# Side-chain preferences at the interface of a minibinder and a TIGR02444 family protein

The target was a TIGR02444 family protein from Hypericibacter.

Target sequence: MSEEAGRAFWNFSLEHYGKPGLPPAVIGLQNRLGADVNLLLYGCWAAAQGRSLGETDIAQADATIQLWREQVVEPLREVRNRLKPGVAPVSAEASMTLRKRVLDAEIAGEELAQHALAALLPAAKAAGNPAAAARRHVEIYLARLAKPLGPEDQAAVETLIRGCFG

Starting minibinder sequence: SRGLLERLKEANPELYDKIMDARDRYPDDPREYLSEVRELLRKSGDPSITDLRQEILRLIYAASLMAEDDSDKEYDISGMED

In silico complex, binder last:
């Protein structure tokens, strides 16, 4: 059972995500390229575990959580975003209160996605240092998104790697 | 119901005291307060607070997501307080 691996991945994500500069870097990759935060962090976590992700592994990981992302996590995020300016006739205060509860559900959905990803962690070991392996994993994932990486995207990847390994 | 800080005080009063000292140093800067809380939790290594550590880190993660969506909104630390 991979319950322990899923908890390890989720703990890794909670520990690193809040580091300076990391949230805007990761959100920027999401907004500009359509990157899934969980797959970005998975690339880093797999490297931290000494494991190697190839193109097939990353394609499988993305495919495995695609339906969950599209039908659960993204709709919750959309509702959370809609609640930010509010929707008549509900007051701004009541809307903000509901928004916090929707965010909690969204985060629970991300945790469940991370458990599913952790269960896929391959046995293949990475050579070299973990930061280099993480960069390779993230670059393979971003290449799947079929959008050219600009300087902002390259800087965001550097920030992500430095936050997780530096 | 008891907040995270009350539960932490019962489980690890020394770590609680350090977190309260951080709150006193950053009364108007919740971002810096939570940054220091994260570091204190990382340094602790106390296995008796493994669940509490995760709950606090989750609260910090949620606060960072809300702050990124609301450019002028400060970090919400109400879950840390009772």
């Amino acid at each position: 059972m991979s319950e322990e691996a899923g908890r390890a991945f989720w703990n890794f994500s909670l520990e690193h995500y809040g580091k300076p500069g990391l949230p805007p870097a990761v959100i920027g990759l999401q907004n500009r390229l359509g990157a899934d935060v969980n797959l970005l962090l998975y690339g880093c976590w797999a490297a931290a575990q000494g494991r190697s992700l190839g193109e097939t592994d990353i394609a499988q990981a993305d495919a495995t959580i695609q339906l969950w992302r599209e039908q659960v996590v993204e709709p919750l995020r959309e509702v959370r975003n809609r609640l930010k300016p509010g929707v008549a006739p509900v007051s701004a205060e009541a809307s903000m209160t509901l928004r916090k509860r929707v965010l909690d559900a969204e985060i629970a959905g991300e945790e469940l996605a991370q458990h599913a990803l952790a269960a896929l962690l391959p046995a293949a070991k990475a050579a070299g240092n973990p930061a280099a392996a993480a960069r390779r994993h993230v670059e393979i994932y971003l290449a799947r998104l079929a959008k050219p990486l600009g300087p902002e995207d390259q800087a965001a990847v550097e920030t992500l790697i430095r936050g997780c390994f530096g | 119901s008891r907040g995270l800080l009350e539960r932490l005080k019962e489980a690890n009063p020394e770590l609680y005291d350090k977190i309260m000292d951080a709150r006193d140093r950053y009364p108007d800067d919740p971002r810096e307060y939570l940054s220091e809380v994260r570091e204190l939790l990382r340094k602790s290594g106390d296995p008796s607070i493994t669940d509490l550590r995760q709950e606090i880190l989750r609260l910090i993660y949620a606060a960072s997501l809300m702050a990124e969506d609301d450019s002028d909104k400060e970090y919400d630390i109400s879950g840390m307080e009772d």

All structures and outcomes described here reflect how a prediction model saw the interface, and none was measured in a laboratory.

## The end of helix 4 and a site on helix 3

The first design carried Asp69→Pro, at the end of the binder's helix 4, and the modelled interface deteriorated. Asp69 had formed salt bridges with target Arg80 and Arg99 and a backbone hydrogen bond with target Lys84. Proline made no lasting contact, and the binder shifted on the target. With neither a charge nor a backbone NH, it was probably ill suited to this polar site. The starting sequence remained the parent, the best design so far and the basis for the next mutation.

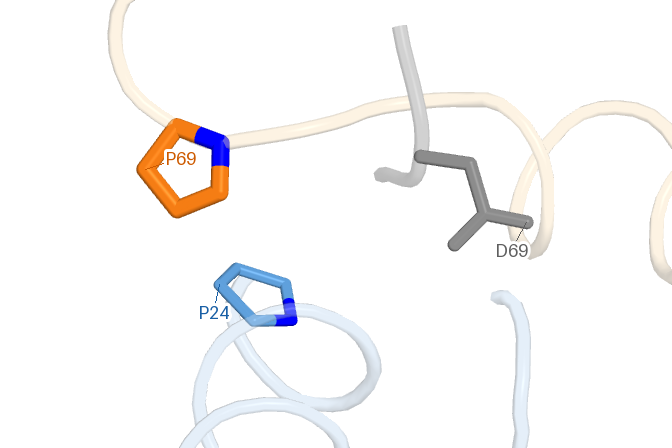
Asp69→Pro near target Pro24, with the old binder laid onto the new pose, the old side chain in gray, the new one in orange and the target in blue. Dashes in these pictures mark polar contacts in a single prediction; a bond that most other predictions lack is treated as absent in the text.

With Arg42→His, on helix 3, the modelled interface was essentially unchanged. The arginine had only grazed target Glu15, whereas histidine hydrogen-bonded to it. Some packing appeared elsewhere, but binder Asp69 lost its salt bridge with target Arg99, so gains and losses may have cancelled. Arg42 was retained.

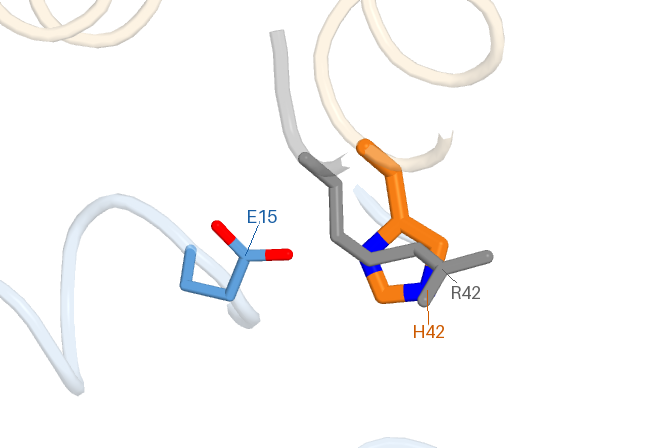
Arg42→His beside target Glu15.

Asp69→His likewise left the modelled interface about level with the parent's. Histidine exchanged the aspartate's salt bridges for packing against target Ile27 and Arg77 and a hydrogen bond to target Gln30. This suggested that a negative charge was dispensable here, provided the replacement found partners of its own. The mutation was not kept.

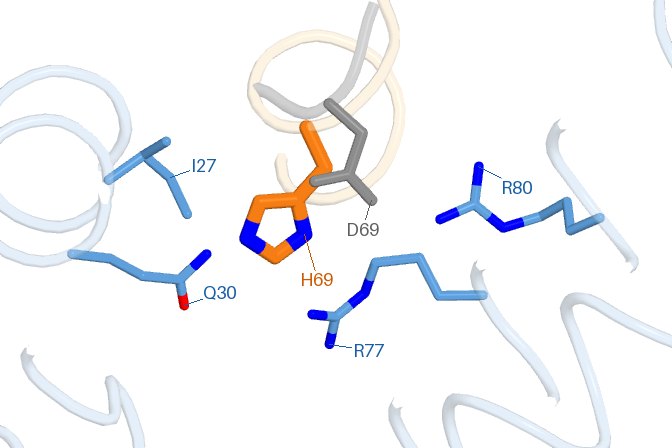
Asp69→His among target Ile27, Gln30, Arg77 and Arg80, with the old binder superimposed on the new pose.

## Helix 4 and the following loop

The modelled interface deteriorated sharply with Leu57→Ile, in helix 4. Both isomers rested against target Leu14. Elsewhere, binder Tyr61 lost its hydrogen bond to target Glu110 and binder Asp70 its packing on target Lys84, but these changes hardly explained so large an effect. Isoleucine branches closer to the backbone and may have fitted this helical site less well. Leucine stayed.

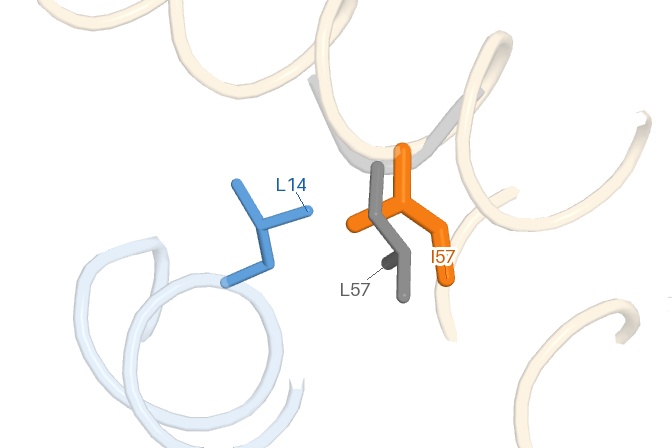
Leu57→Ile next to target Leu14.

Glu68→Lys reversed a charge near the end of helix 4, and the modelled interface deteriorated. The glutamate had lain against target Pro23, Pro24 and Ile27, whereas lysine found no stable partner. Losing that packing probably outweighed gains elsewhere, which included a salt bridge between binder Glu74 and target Lys84. The design was set aside.

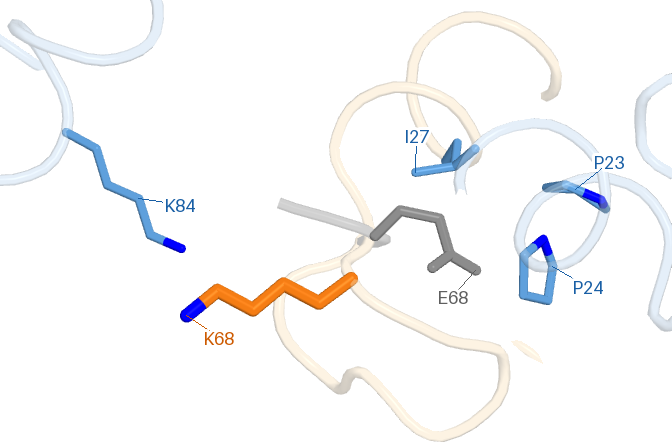
Glu68→Lys with target Pro23, Pro24, Ile27 and Lys84.

In the loop after helix 4, Lys73→Leu also caused the modelled interface to deteriorate. Neither side chain engaged the target consistently, so direct contacts offered no explanation. The effect may have been indirect, since binder Leu57, Leu65 and Asp69 lost contacts with target Leu14, Ile107 and Arg99, respectively. The parent kept its lysine.

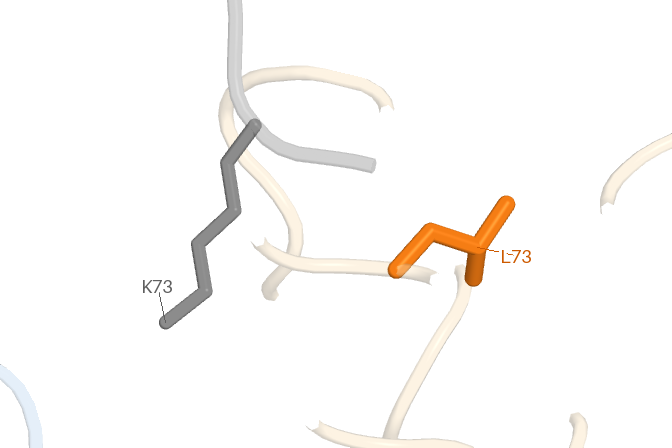
Lys73→Leu, with the old binder laid onto the new pose and no target residue near enough to draw.

When Asp69→Gln was introduced, the modelled interface improved. The aspartate's salt bridges and backbone hydrogen bond gave way to a hydrogen bond with target Arg80. Along the helix, binder Ala62 took over from Leu65 in packing against target Leu103 and Ile107, binder Ser64 met target Pro23, and binder Tyr61 lost its bond to target Glu110. The same rearrangement had accompanied histidine without benefit, so the advantage may have lain in how the flexible, neutral amide met Arg80. This design became the parent.

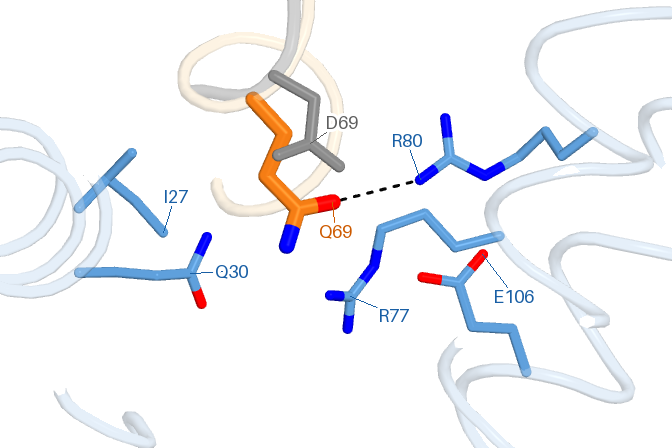
Asp69→Gln among target Ile27, Gln30, Arg77, Arg80 and Glu106, with the old binder superimposed on the new pose.

Leu57→Pro, made in the new parent, brought a severe deterioration of the modelled interface. Leucine had packed against target Leu14, but with proline the binder could no longer be placed reliably on the target. Proline within a helix breaks backbone hydrogen bonding, and it plausibly distorted the main binding helix. The mutation was discarded.

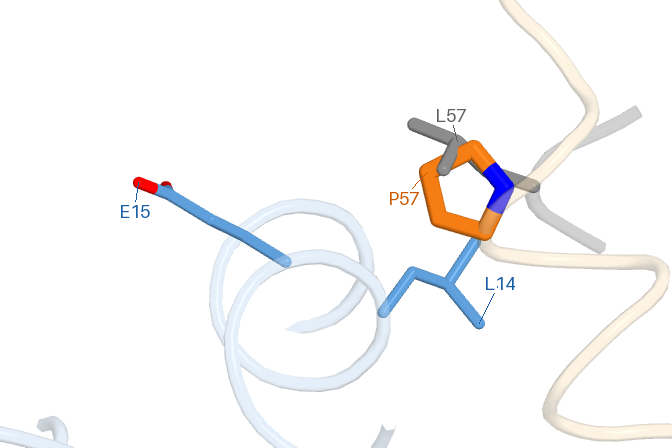
Leu57→Pro near target Leu14 and Glu15.

## Around the target loop from Gly18 to Gly21

The modelled interface improved with Arg38→His, on binder helix 3. Arginine had packed against target Gly18 and Lys19 and hydrogen-bonded to the backbone of target Glu15. Histidine preserved these interactions and also bonded to the backbone of target Leu14, while binder Arg42 came to rest against target Lys19. The compact ring may have better suited the exposed backbone where the target helix turned into a loop. His38 was carried forward alongside Gln69.

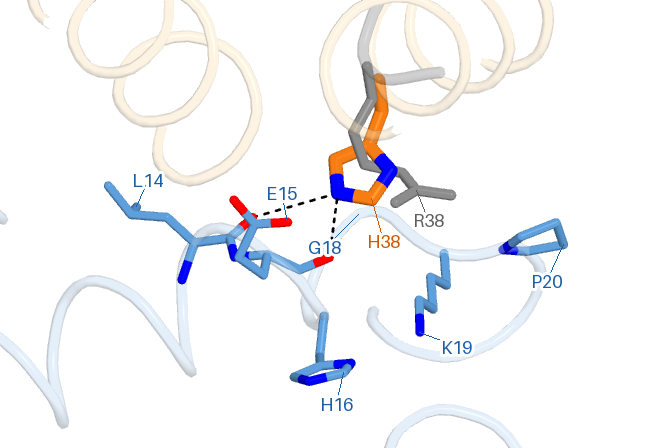
Arg38→His with target Leu14, Glu15, His16, Gly18, Lys19 and Pro20.

Glu68→Tyr placed an aromatic ring near the end of helix 4, and the modelled interface deteriorated. Tyrosine touched target Pro23, Pro24 and Ile27, just as glutamate had, but binder Asp70 lost its salt bridge with target Lys84. Extra bulk or the missing negative charge may have unsettled the adjoining binder loop. Glu68 was retained.

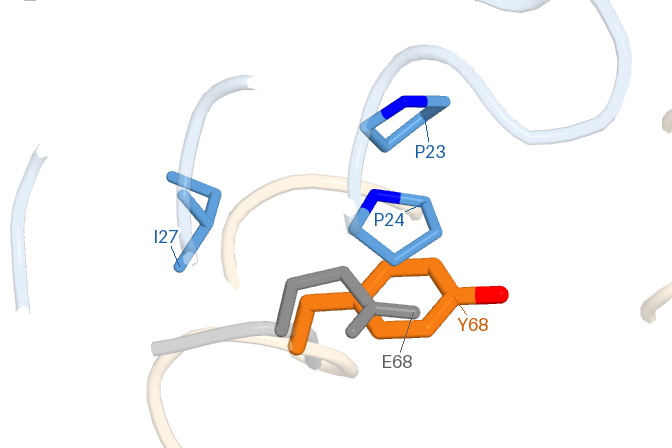
Glu68→Tyr beside target Pro23, Pro24 and Ile27.

On helix 3, Ser35→Glu improved the modelled interface. Serine had scarcely reached target Gly18 and Pro20, whereas the longer glutamate packed against Pro20. No salt bridge appeared, so the benefit probably came from reach, with the side chain's methylene groups able to meet the proline ring. Glu35 joined His38 and Gln69 in the parent.

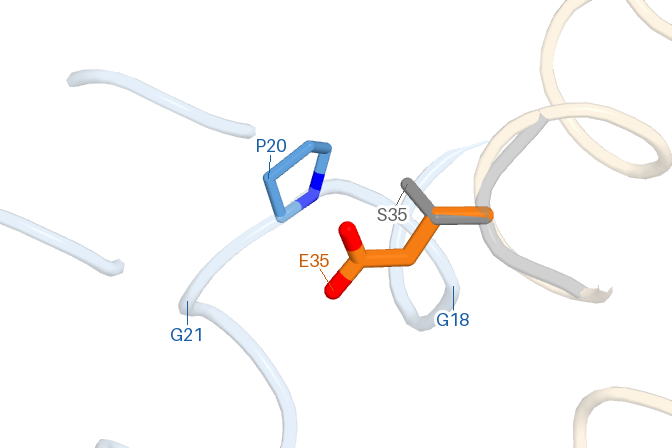
Ser35→Glu with target Gly18, Pro20 and Gly21.

## The binding face of helix 4

Leu65→His made little difference to the modelled interface. In this parent, leucine lay against target Tyr17. Histidine kept that contact, reached target Ile107 and hydrogen-bonded to target Tyr17 and Glu110. The cost of removing water from a polar ring may have offset the new bonds, and the mutation was not adopted.

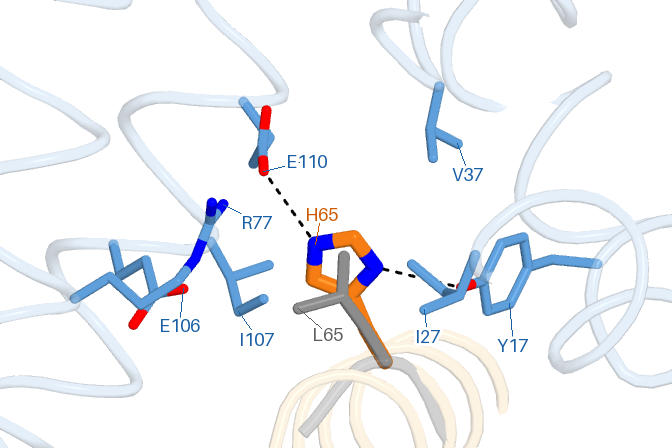
Leu65→His among target residues including Tyr17, Ile107 and Glu110.

The modelled interface also held steady after Gln54→Tyr, earlier in the helix. Glutamine's hydrogen bond to target Asn11 was replaced by one to target Glu15, and the ring packed against target Asn11, Leu14 and Glu15. The broader contact was apparently an even trade for the original bond, and Gln54 stayed.

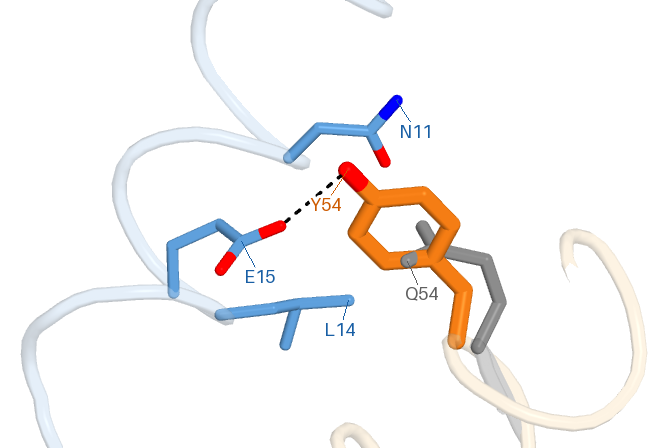
Gln54→Tyr with target Asn11, Leu14 and Glu15.

Glu68→Tyr was then made in the parent containing Glu35, and again the modelled interface deteriorated. Packing against target Pro23, Pro24 and Ile27 survived, but the salt bridge from binder Asp70 to target Lys84 was lost once more, and binder Leu65 parted from target Tyr17. The recurrence supported the inference that tyrosine disturbed its neighbours. The parent was unchanged.

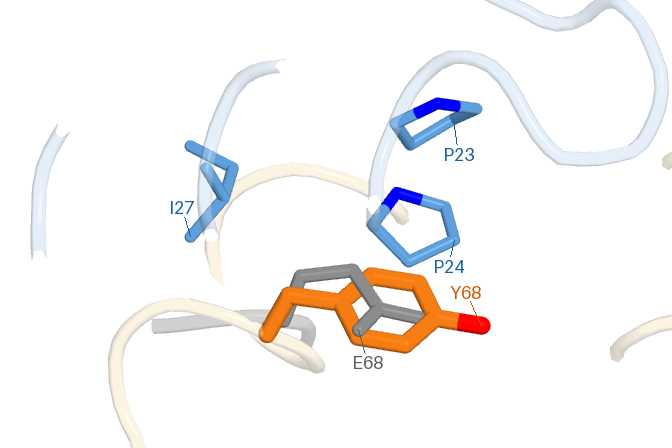
Glu68→Tyr next to target Pro23, Pro24 and Ile27.

Shortening a helix 4 side chain through Met66→Ala left the modelled interface much as it was. Methionine had touched target Arg80 and Leu103, and alanine kept only the contact with Leu103. The long side chain therefore seemed to contribute little, although the mutation was not carried forward.

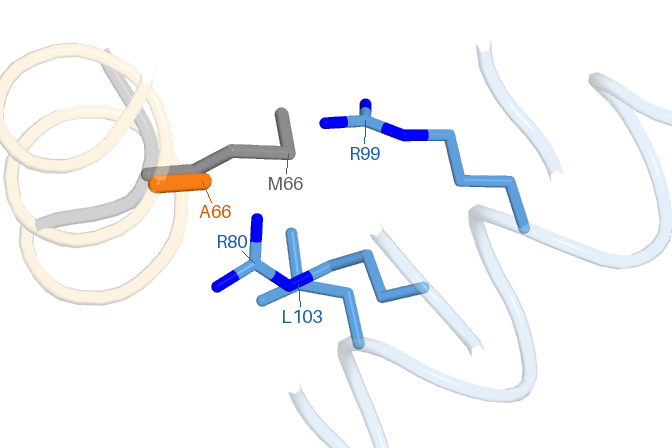
Met66→Ala with target Arg80, Arg99 and Leu103.

## The interface as a whole

The best design combined Ser35→Glu, Arg38→His and Asp69→Gln. Its modelled interface was greatly improved over that of the starting design and was predicted with confidence.

Final sequence: SRGLLERLKEANPELYDKIMDARDRYPDDPREYLEEVHELLRKSGDPSITDLRQEILRLIYAASLMAEQDSDKEYDISGMED

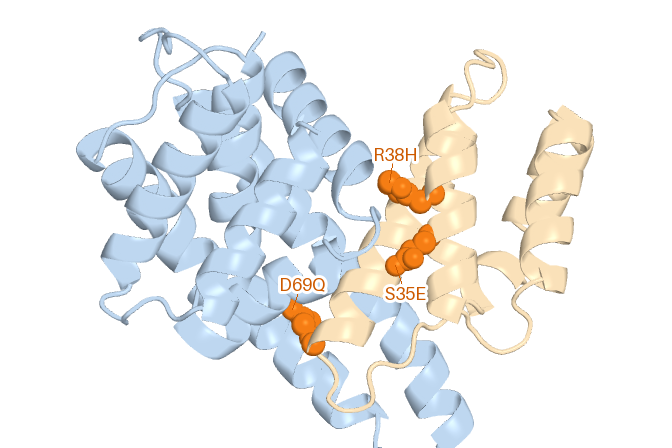
The whole final complex, with the target in pale blue, the binder in pale orange and the side chains that differ from the start as orange spheres.

The predictions favored a binder whose helix 4 covered the target's hydrophobic surface. Binder Leu57 met target Leu14, binder Tyr61 lay among target Trp10, Leu14, Tyr17 and Ile107, and binder Ala62 sat against target Leu103 and Ile107. Salt bridges bordered this core, joining binder Arg53 to target Glu15, binder Arg58 to target Asp104, and binder Asp70 to target Arg80, Lys84 and Arg99. Of these binder positions only 57 was varied, so the importance of the others was inferred from contacts alone.

Among the binder residues tried, the predictions favored leucine at 57, glutamate at 68 and the neutral amide of glutamine at 69. On helix 3 they preferred glutamate at 35, long enough to reach target Pro20, and histidine at 38, bonded to the target backbone. Positions 42, 54, 65 and 66 each tolerated a substitution without gain, even where contacts were added. The predictions weighed most heavily against isoleucine or proline at 57, and also disfavored lysine or tyrosine at 68, proline at 69 and leucine at 73.